# Side-chain requirements for a nanobody against Treponema FliJ

A helical surface that mixes hydrocarbon with polar amides poses a double problem: a binder must cover the nonpolar patches closely without stranding the hydrogen-bonding groups between them. The site considered here, on the flagellar protein FliJ from Treponema, is such a surface, with phenylalanines and leucines set among glutamines. All structures and binding outcomes below come from prediction, and none has been measured.

Target sequence: MKKFQFELEEILNIRKFEQQQAEIELGKALASENEIQSKLNALAMQQASVQKQMSGSTDFYDITNANQFYAFVRNQSECLLNELAKAKLISDEKRSILKEAMQKVDSLEKLKEQQLEEYKVALIHEEDNELDDIVTSRFNPNQQ

Starting nanobody (VHH): EVQLVESGGGLVQAGGSLRLSCVASGITIGDHGMAWYRQPPGNERDWVATILGGLIVYADSVKGRFTVSRDNAKNTLYLQMNSLEPEDTATYYCWDLDALIWGQGTLVTVSS

Predicted starting complex, target first:
């Protein structure tokens, strides 16, 4: 009885490598997205802190400087939100590529599992036929 | 092309002083809003101080102990840190508010 061999094993390995590369590219895109989000968080923290410190001030220079700061932070936040939107489109694209790569691997792995089950069934039939031959031989002793 | 390079970090005992430098290239530091942030070990980045136009503001936790200044001739932002406490241990980052970029950071460790 031949040992089980999957004819498309090399193709399966290539698809696994492609999936691995897609995972790496998604990871890079997510890291870029997280960097932009971190910058937005830093600006929000800074604005909240300045607002707290300037709360209730009646000094003209404090009020004027704080207003300039708020407007500046708002403009920079809008720029970062635009960049975040672009980064999300890239990560969505990479996620779609990974999904396709995963499906290609999964379809070959399912085929391999199906062929292995067919092999196991064939092995069982071979063993059953051998057992039936032994029983038949003992039941007819003069036939040898 | 814009780069910020921090330096001056190190190990210092509580009560000590340390001055951090942030050298800028690709910009004129006096034309940009600048800030210092810090990231304590295992924690998120936290705001320390901002200088923008005529505005200089500090986080409550460092007010009176830390001073931000600029040397436009050297294109350098400074953070003078006095009366250091173990809670000041962190990686300190220079932040350019106009260019929206971080420096690489410099580690400050304050031992008790």
């Amino acid at each position: 009885m031949k040992k089980f061999q999957f004819e498309l094993e090399e193709i399966l390995n290539i698809r696994k490598f492609e999936q691995q590369q897609a995972e790496i590219e998604l990871g890079k895109a997510l890291a870029s997205e997280n960097e932009i989000q971190s910058k937005l968080n830093a600006l929000a923290m800074q604005q909240a802190s300045v607002q707290k410190q300037m709360s209730g001030s009646t000094d003209f220079y404090d009020i004027t400087n704080a207003n300039q700061f708020y407007a500046f932070v708002r403009n920079q936040s809008e720029c970062l939100l635009n960049e975040l939107a672009k980064a999300k489109l890239i990560s969505d694209e990479k996620r779609s590529i990974l999904k396709e790569a995963m499906q290609k691997v999964d379809s070959l792995e399912k085929l391999k599992e199906q062929q292995l089950e067919e092999y196991k069934v064939a092995l069982i039939h071979e063993e059953d036929n051998e057992l039936d031959d032994i029983v038949t031989s003992r039941f007819n002793p003069n036939q040898q | 092309e814009v780069q910020l390079v921090e330096s001056g970090g190190g190990l210092v005992q509580a009560g000590g002083s340390l001055r951090l430098s942030c050298v800028a290239s690709g910009i004129t530091i006096g034309d940009h809003g600048m800030a210092w942030y810090r990231q304590p070990p295992g924690n998120e980045r936290d705001w320390v101080a901002t200088i923008l136009g005529g505005l200089i503001v500090y986080a409550d936790s460092v007010k009176g102990r830390f001073t931000v200044s600029r040397d436009n001739a050297k294109n350098t932002l400074y953070l003078q840190m006095n009366s250091l406490e173990p809670e000041d241990t962190a990686t300190y980052y220079c932040w350019d508010l106009d260019a929206l970029i971080w420096g690489q950071g410099t580690l400050v460790t304050v031992s008790s």

Residues are numbered sequentially along each chain, not by an antibody scheme. Each variant is built on, and compared with, the incumbent, meaning the best design so far.

In the starting model, the binder's framework residues Y37 and W47 lie against the target stretch from A42 to V50. CDR2 meets target Q46, Q53, N65, F69 and F72, while CDR3 reaches target K39, L43, F72, Q76 and L80.

## The CDR3 edge and the target's phenylalanines

With the CDR3 mutation L100A, predicted binding is reduced. The leucine rests against target Q76 and L80, and its backbone hydrogen-bonds to target K39. The alanine variant has no reliable pose, but a methyl group is probably too short to cover the same surface.

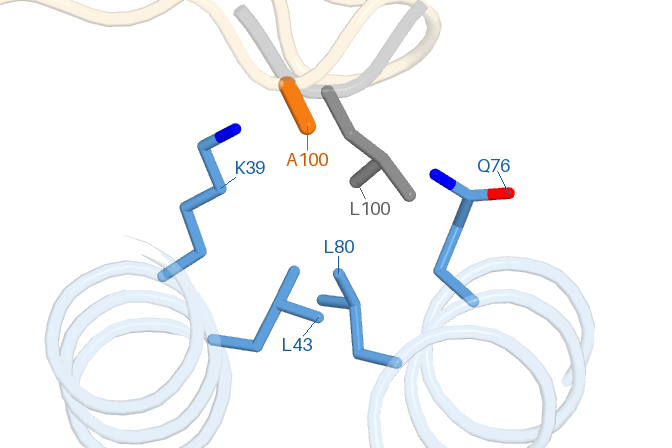
Binder mutation L100A beside target K39, L43, Q76 and L80, with the old side chain in gray, the new one in orange and target residues in blue. Each close-up shows one of several predicted models, with close polar atoms joined by dashes; the text counts only contacts that most of the models share.

Combining V57S in CDR2 with L100D is predicted to destabilize the complex severely, and no dependable pose emerges. Binder V57 only grazes target V50, Q53 and M54, whereas aspartate at 100 would bring a charge up to target L80. That mismatch is plausible, although the two mutations cannot be separated.

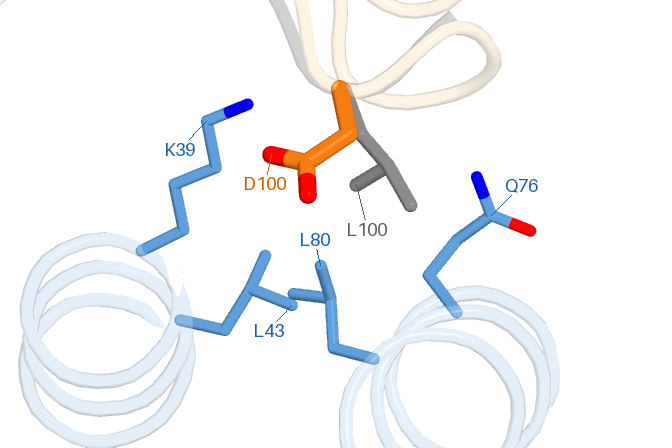
L100D, with the variant laid onto the earlier pose, near target K39, L43, Q76 and L80.

For L52I in CDR2, predicted affinity is much lower. Binder L52 lies against target F69 and F72, while its isomer cannot be placed with confidence. Isoleucine is just as hydrophobic but branches at the β-carbon, which suggests that shape matters here.

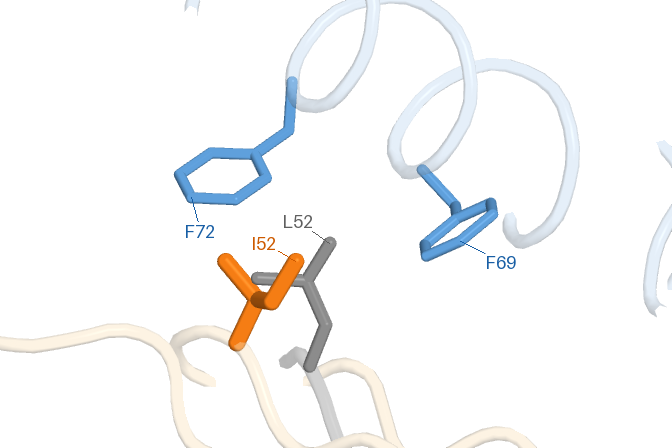
L52I beside target F69 and F72.

The predicted effect of L52V is also strongly negative, again without a trustworthy pose. Valine is both β-branched and shorter than leucine, so it may fail to reach the two target rings. The starting design remains the incumbent.

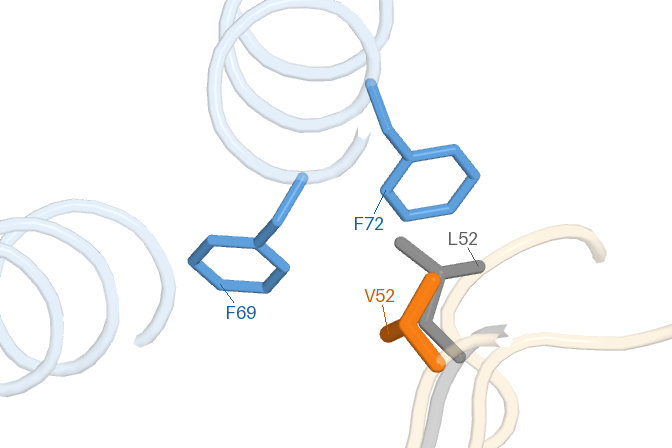
L52V beside target F69 and F72.

## The loops facing the target's glutamines

With T28S in CDR1 and L97N in CDR3, predicted binding is greatly improved. Position 28 makes no persistent target contact as either residue. At 97, leucine's packing against target F72 gives way to a hydrogen bond from asparagine to target Q46, and the backbone bond to target Q76 survives. Pairing two amides is the likelier source of the gain, though neither mutation is tested alone.

Elsewhere, binder V57 now packs against target Q53 and binder D60 hydrogen-bonds to it, while binder Y58 loses its backbone bond to Q53 and binder L55 leaves target F69. This variant becomes the incumbent, and both mutations are carried forward.

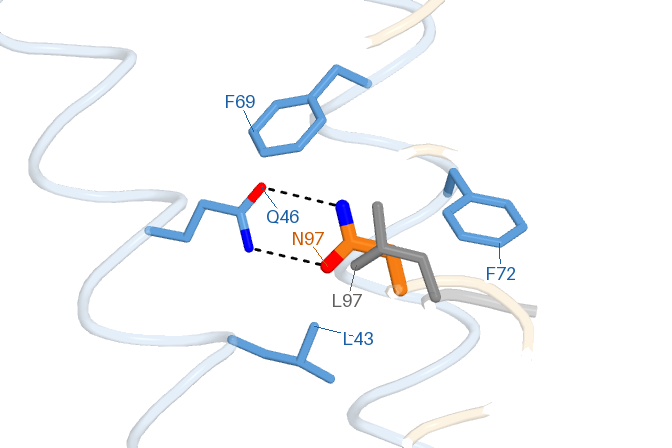
L97N among target L43, Q46, F69 and F72.

V57T together with N97I gives a much lower predicted affinity and no credible pose. Isoleucine cannot supply the side-chain hydrogen bond to target Q46, and threonine puts a hydroxyl where valine packs against target Q53. Either change could contribute.

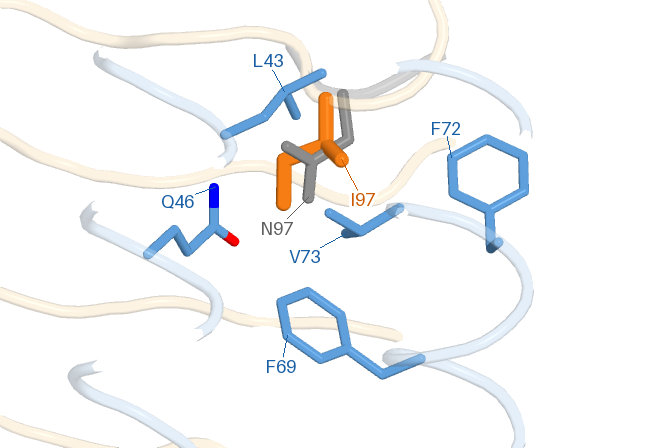
N97I, with the variant laid onto the earlier pose, near target L43, Q46, F69, F72 and V73.

Predicted binding is sharply reduced by L52V with V57E, and the pose is again uncertain. In the incumbent, binder L52 contacts target F69 and binder V57 contacts target Q53. Because L52V alone is already damaging in the starting design, this result says little about glutamate at 57.

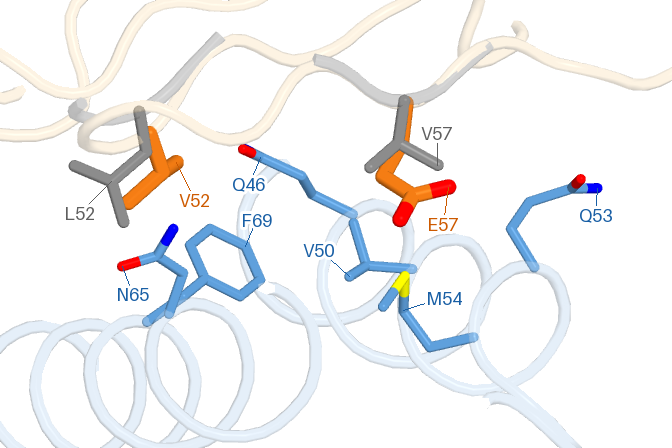
V57E and L52V, with the variant laid onto the earlier pose, near target Q46, V50, Q53, M54, N65 and F69.

The pair Y58F and L100Q is predicted to destabilize the complex greatly. Binder residue 58 only brushes target Q53, with or without its hydroxyl. Glutamine at 100, however, keeps just a marginal contact with target Q76, where leucine covers L43, Q76 and L80 and makes the backbone bond to K39. Binder N97 also loses its bond to target Q76, and binder T50 and D98 lose packing against target Q46 and F72, respectively. A polar residue at 100 may loosen CDR3, although it is not tested in isolation.

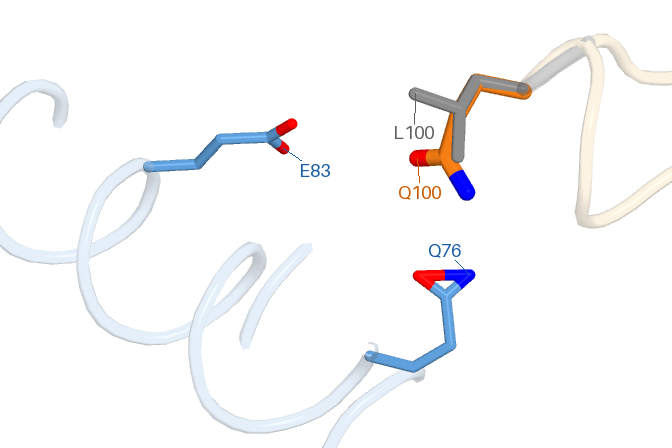
L100Q, with the old binder laid onto the new pose, near target Q76 and E83.

## Along the target's nonpolar patches

Y58W with W95F leaves predicted binding essentially unchanged, so the incumbent stands. In CDR3, phenylalanine at 95 covers target K39, A42 and L43 as tryptophan does, suggesting that the smaller ring suffices. Binder W58 gains a backbone bond to target Q53, and binder A35 and N97 gain packing, but binder W47 and D60 lose contacts. These shifts may offset one another.

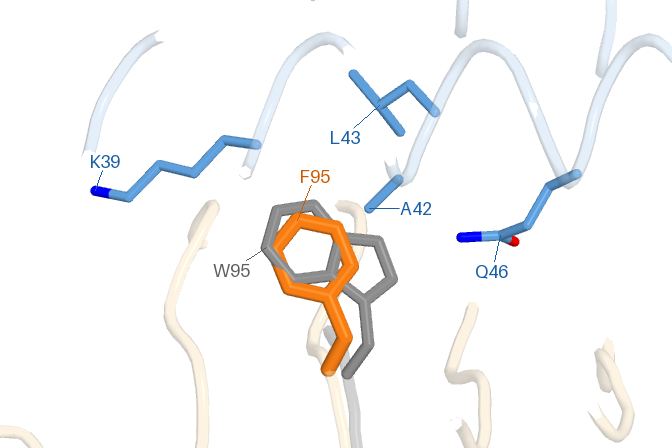
W95F beside target K39, A42, L43 and Q46.

The predicted effect of L52F is positive. Whereas the incumbent's leucine packs only against target F69, phenylalanine reaches Q68, F69 and F72, and binder T50 and L55 also close onto F69. A flat ring without β-branching appears to suit this aromatic patch, consistent with the losses for isoleucine and valine. F52 is retained in the new incumbent.

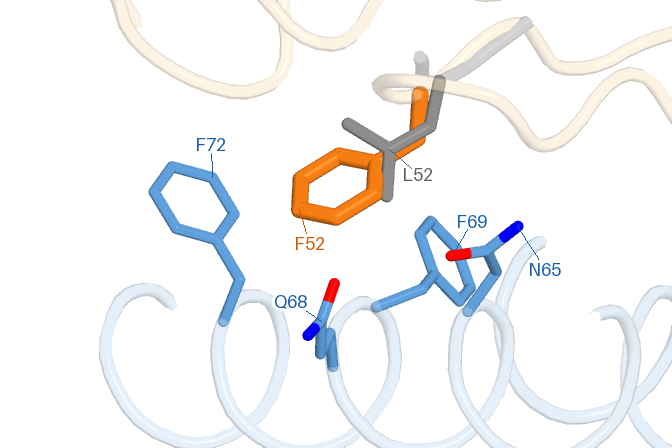
L52F among target N65, Q68, F69 and F72.

Predicted affinity is far lower with N97R, for which no pose is well supported. Asparagine bonds to target Q46 through its side chain and to Q76 through its backbone. Arginine can also donate hydrogen bonds, but is probably too long and too highly charged for a space bordered by target L43 and F69.

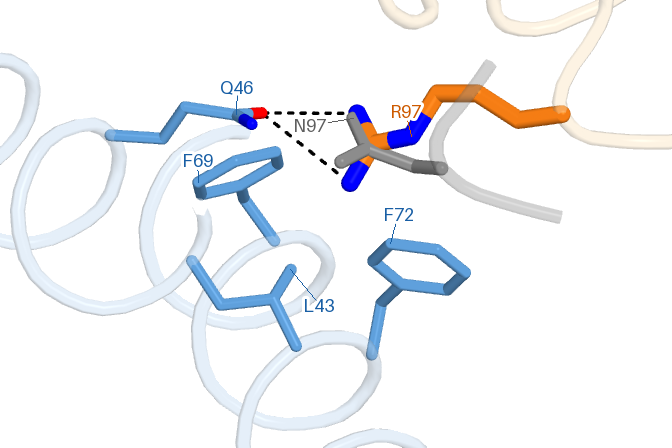
N97R among target L43, Q46, F69 and F72.

W95S has a large negative predicted effect. Serine keeps none of tryptophan's steady contacts with target K39, A42 and L43, and the pose shifts. Binder Y37 loses its hydrogen bond to the backbone of target A42 and its packing on M45, and binder W47 leaves target Q53. New contacts with target V50 and K39 evidently do not compensate. A ring at 95 seems to help seat the neighboring framework.

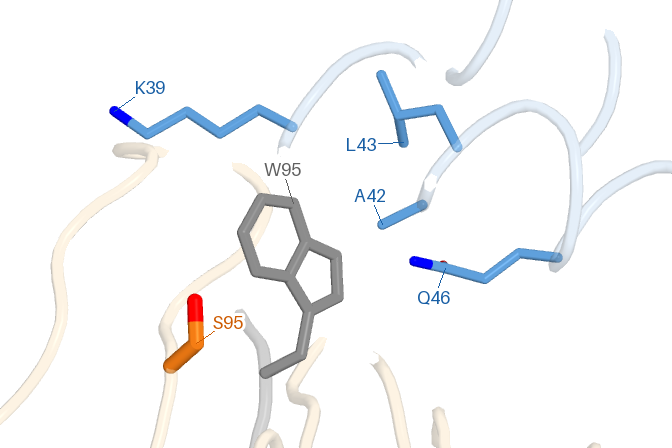
W95S beside target K39, A42, L43 and Q46.

## Across the CDR2 and CDR3 surfaces

Under Y58G, predicted binding is about the same, and the incumbent is kept. Both residues make only glancing contact with target Q53, so the ring appears dispensable. Binder V57 gains a contact with target V50, while binder L55 loses one with target N65. This tolerance points to L100Q as the more probable cause of the loss in its pairing with Y58F.

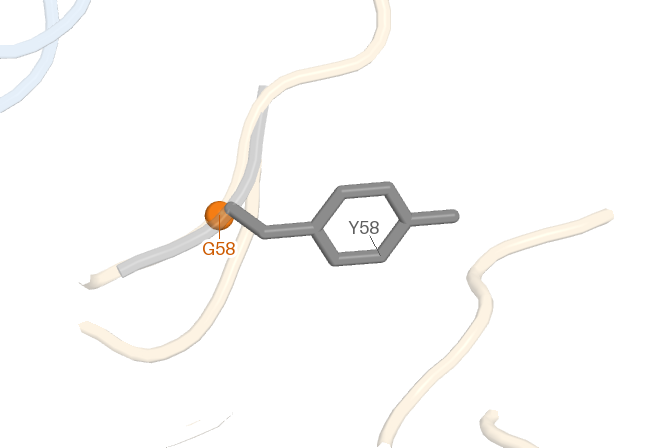
Y58G, with no target residue close enough to be drawn.

The predicted effect of L100P is neutral, and it is not carried forward. Proline preserves the backbone bond to target K39 and the packing against Q76 and L80, though not L43. Binder T50 gains target V50, and both it and L55 lose target F69. Proline's ring presumably provides enough nonpolar surface where alanine does not.

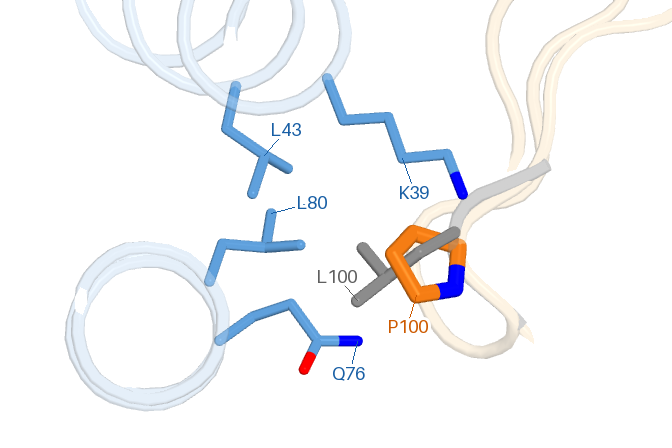
L100P beside target K39, L43, Q76 and L80.

T50D in CDR2 is predicted to destabilize the complex strongly. Threonine hydrogen-bonds to target Q46 and packs against Q46 and F69. With aspartate the nanobody adopts a different pose, in which D50 touches target L30 and forms a salt bridge with target R95. The original site probably cannot accommodate a buried carboxylate, and the new ion pair does not make up for its loss.

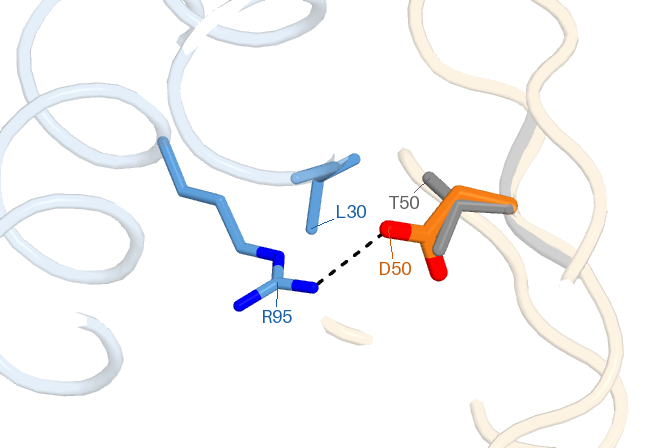
T50D, with the old binder laid onto the new pose, near target L30 and R95.

## What the site asks of a binder

The best design overall carries T28S, L52F and L97N. Its predicted binding is greatly improved over the start, and its interface is modelled with moderate confidence.

Final sequence: EVQLVESGGGLVQAGGSLRLSCVASGISIGDHGMAWYRQPPGNERDWVATIFGGLIVYADSVKGRFTVSRDNAKNTLYLQMNSLEPEDTATYYCWDNDALIWGQGTLVTVSS

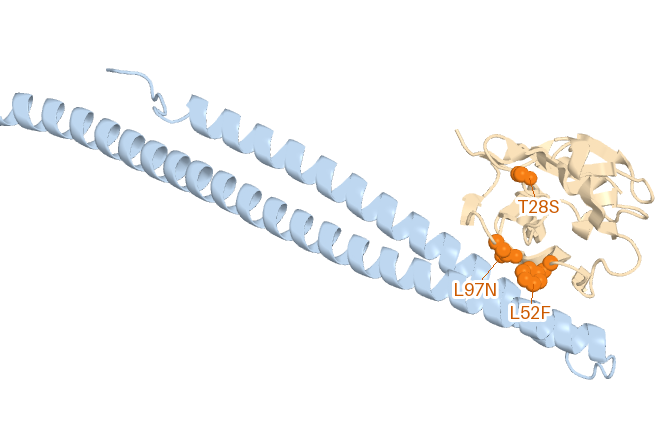
The whole final complex, with the target in pale blue, the binder in pale orange and side chains that differ from the start as orange spheres.

The predictions favor nonpolar packing arranged around small hydrogen-bonding residues. On the binder, position 52 does best with phenylalanine against target Q68, F69 and F72. Position 95 suits an aromatic ring over target K39, A42 and L43, and position 100 takes leucine or proline against target Q76 and L80. Between these patches, binder T50 and N97 offer compact, neutral partners to target Q46. Framework Y37 and W47 also contact that glutamine and its neighbors, but are never varied. Binder position 58 is permissive.

The predictions disfavor β-branched residues at 52, serine at 95, alanine at 100, aspartate at 50 and arginine at 97. On the weaker evidence of paired mutations, they also argue against polar or charged side chains at 100 and isoleucine at 97.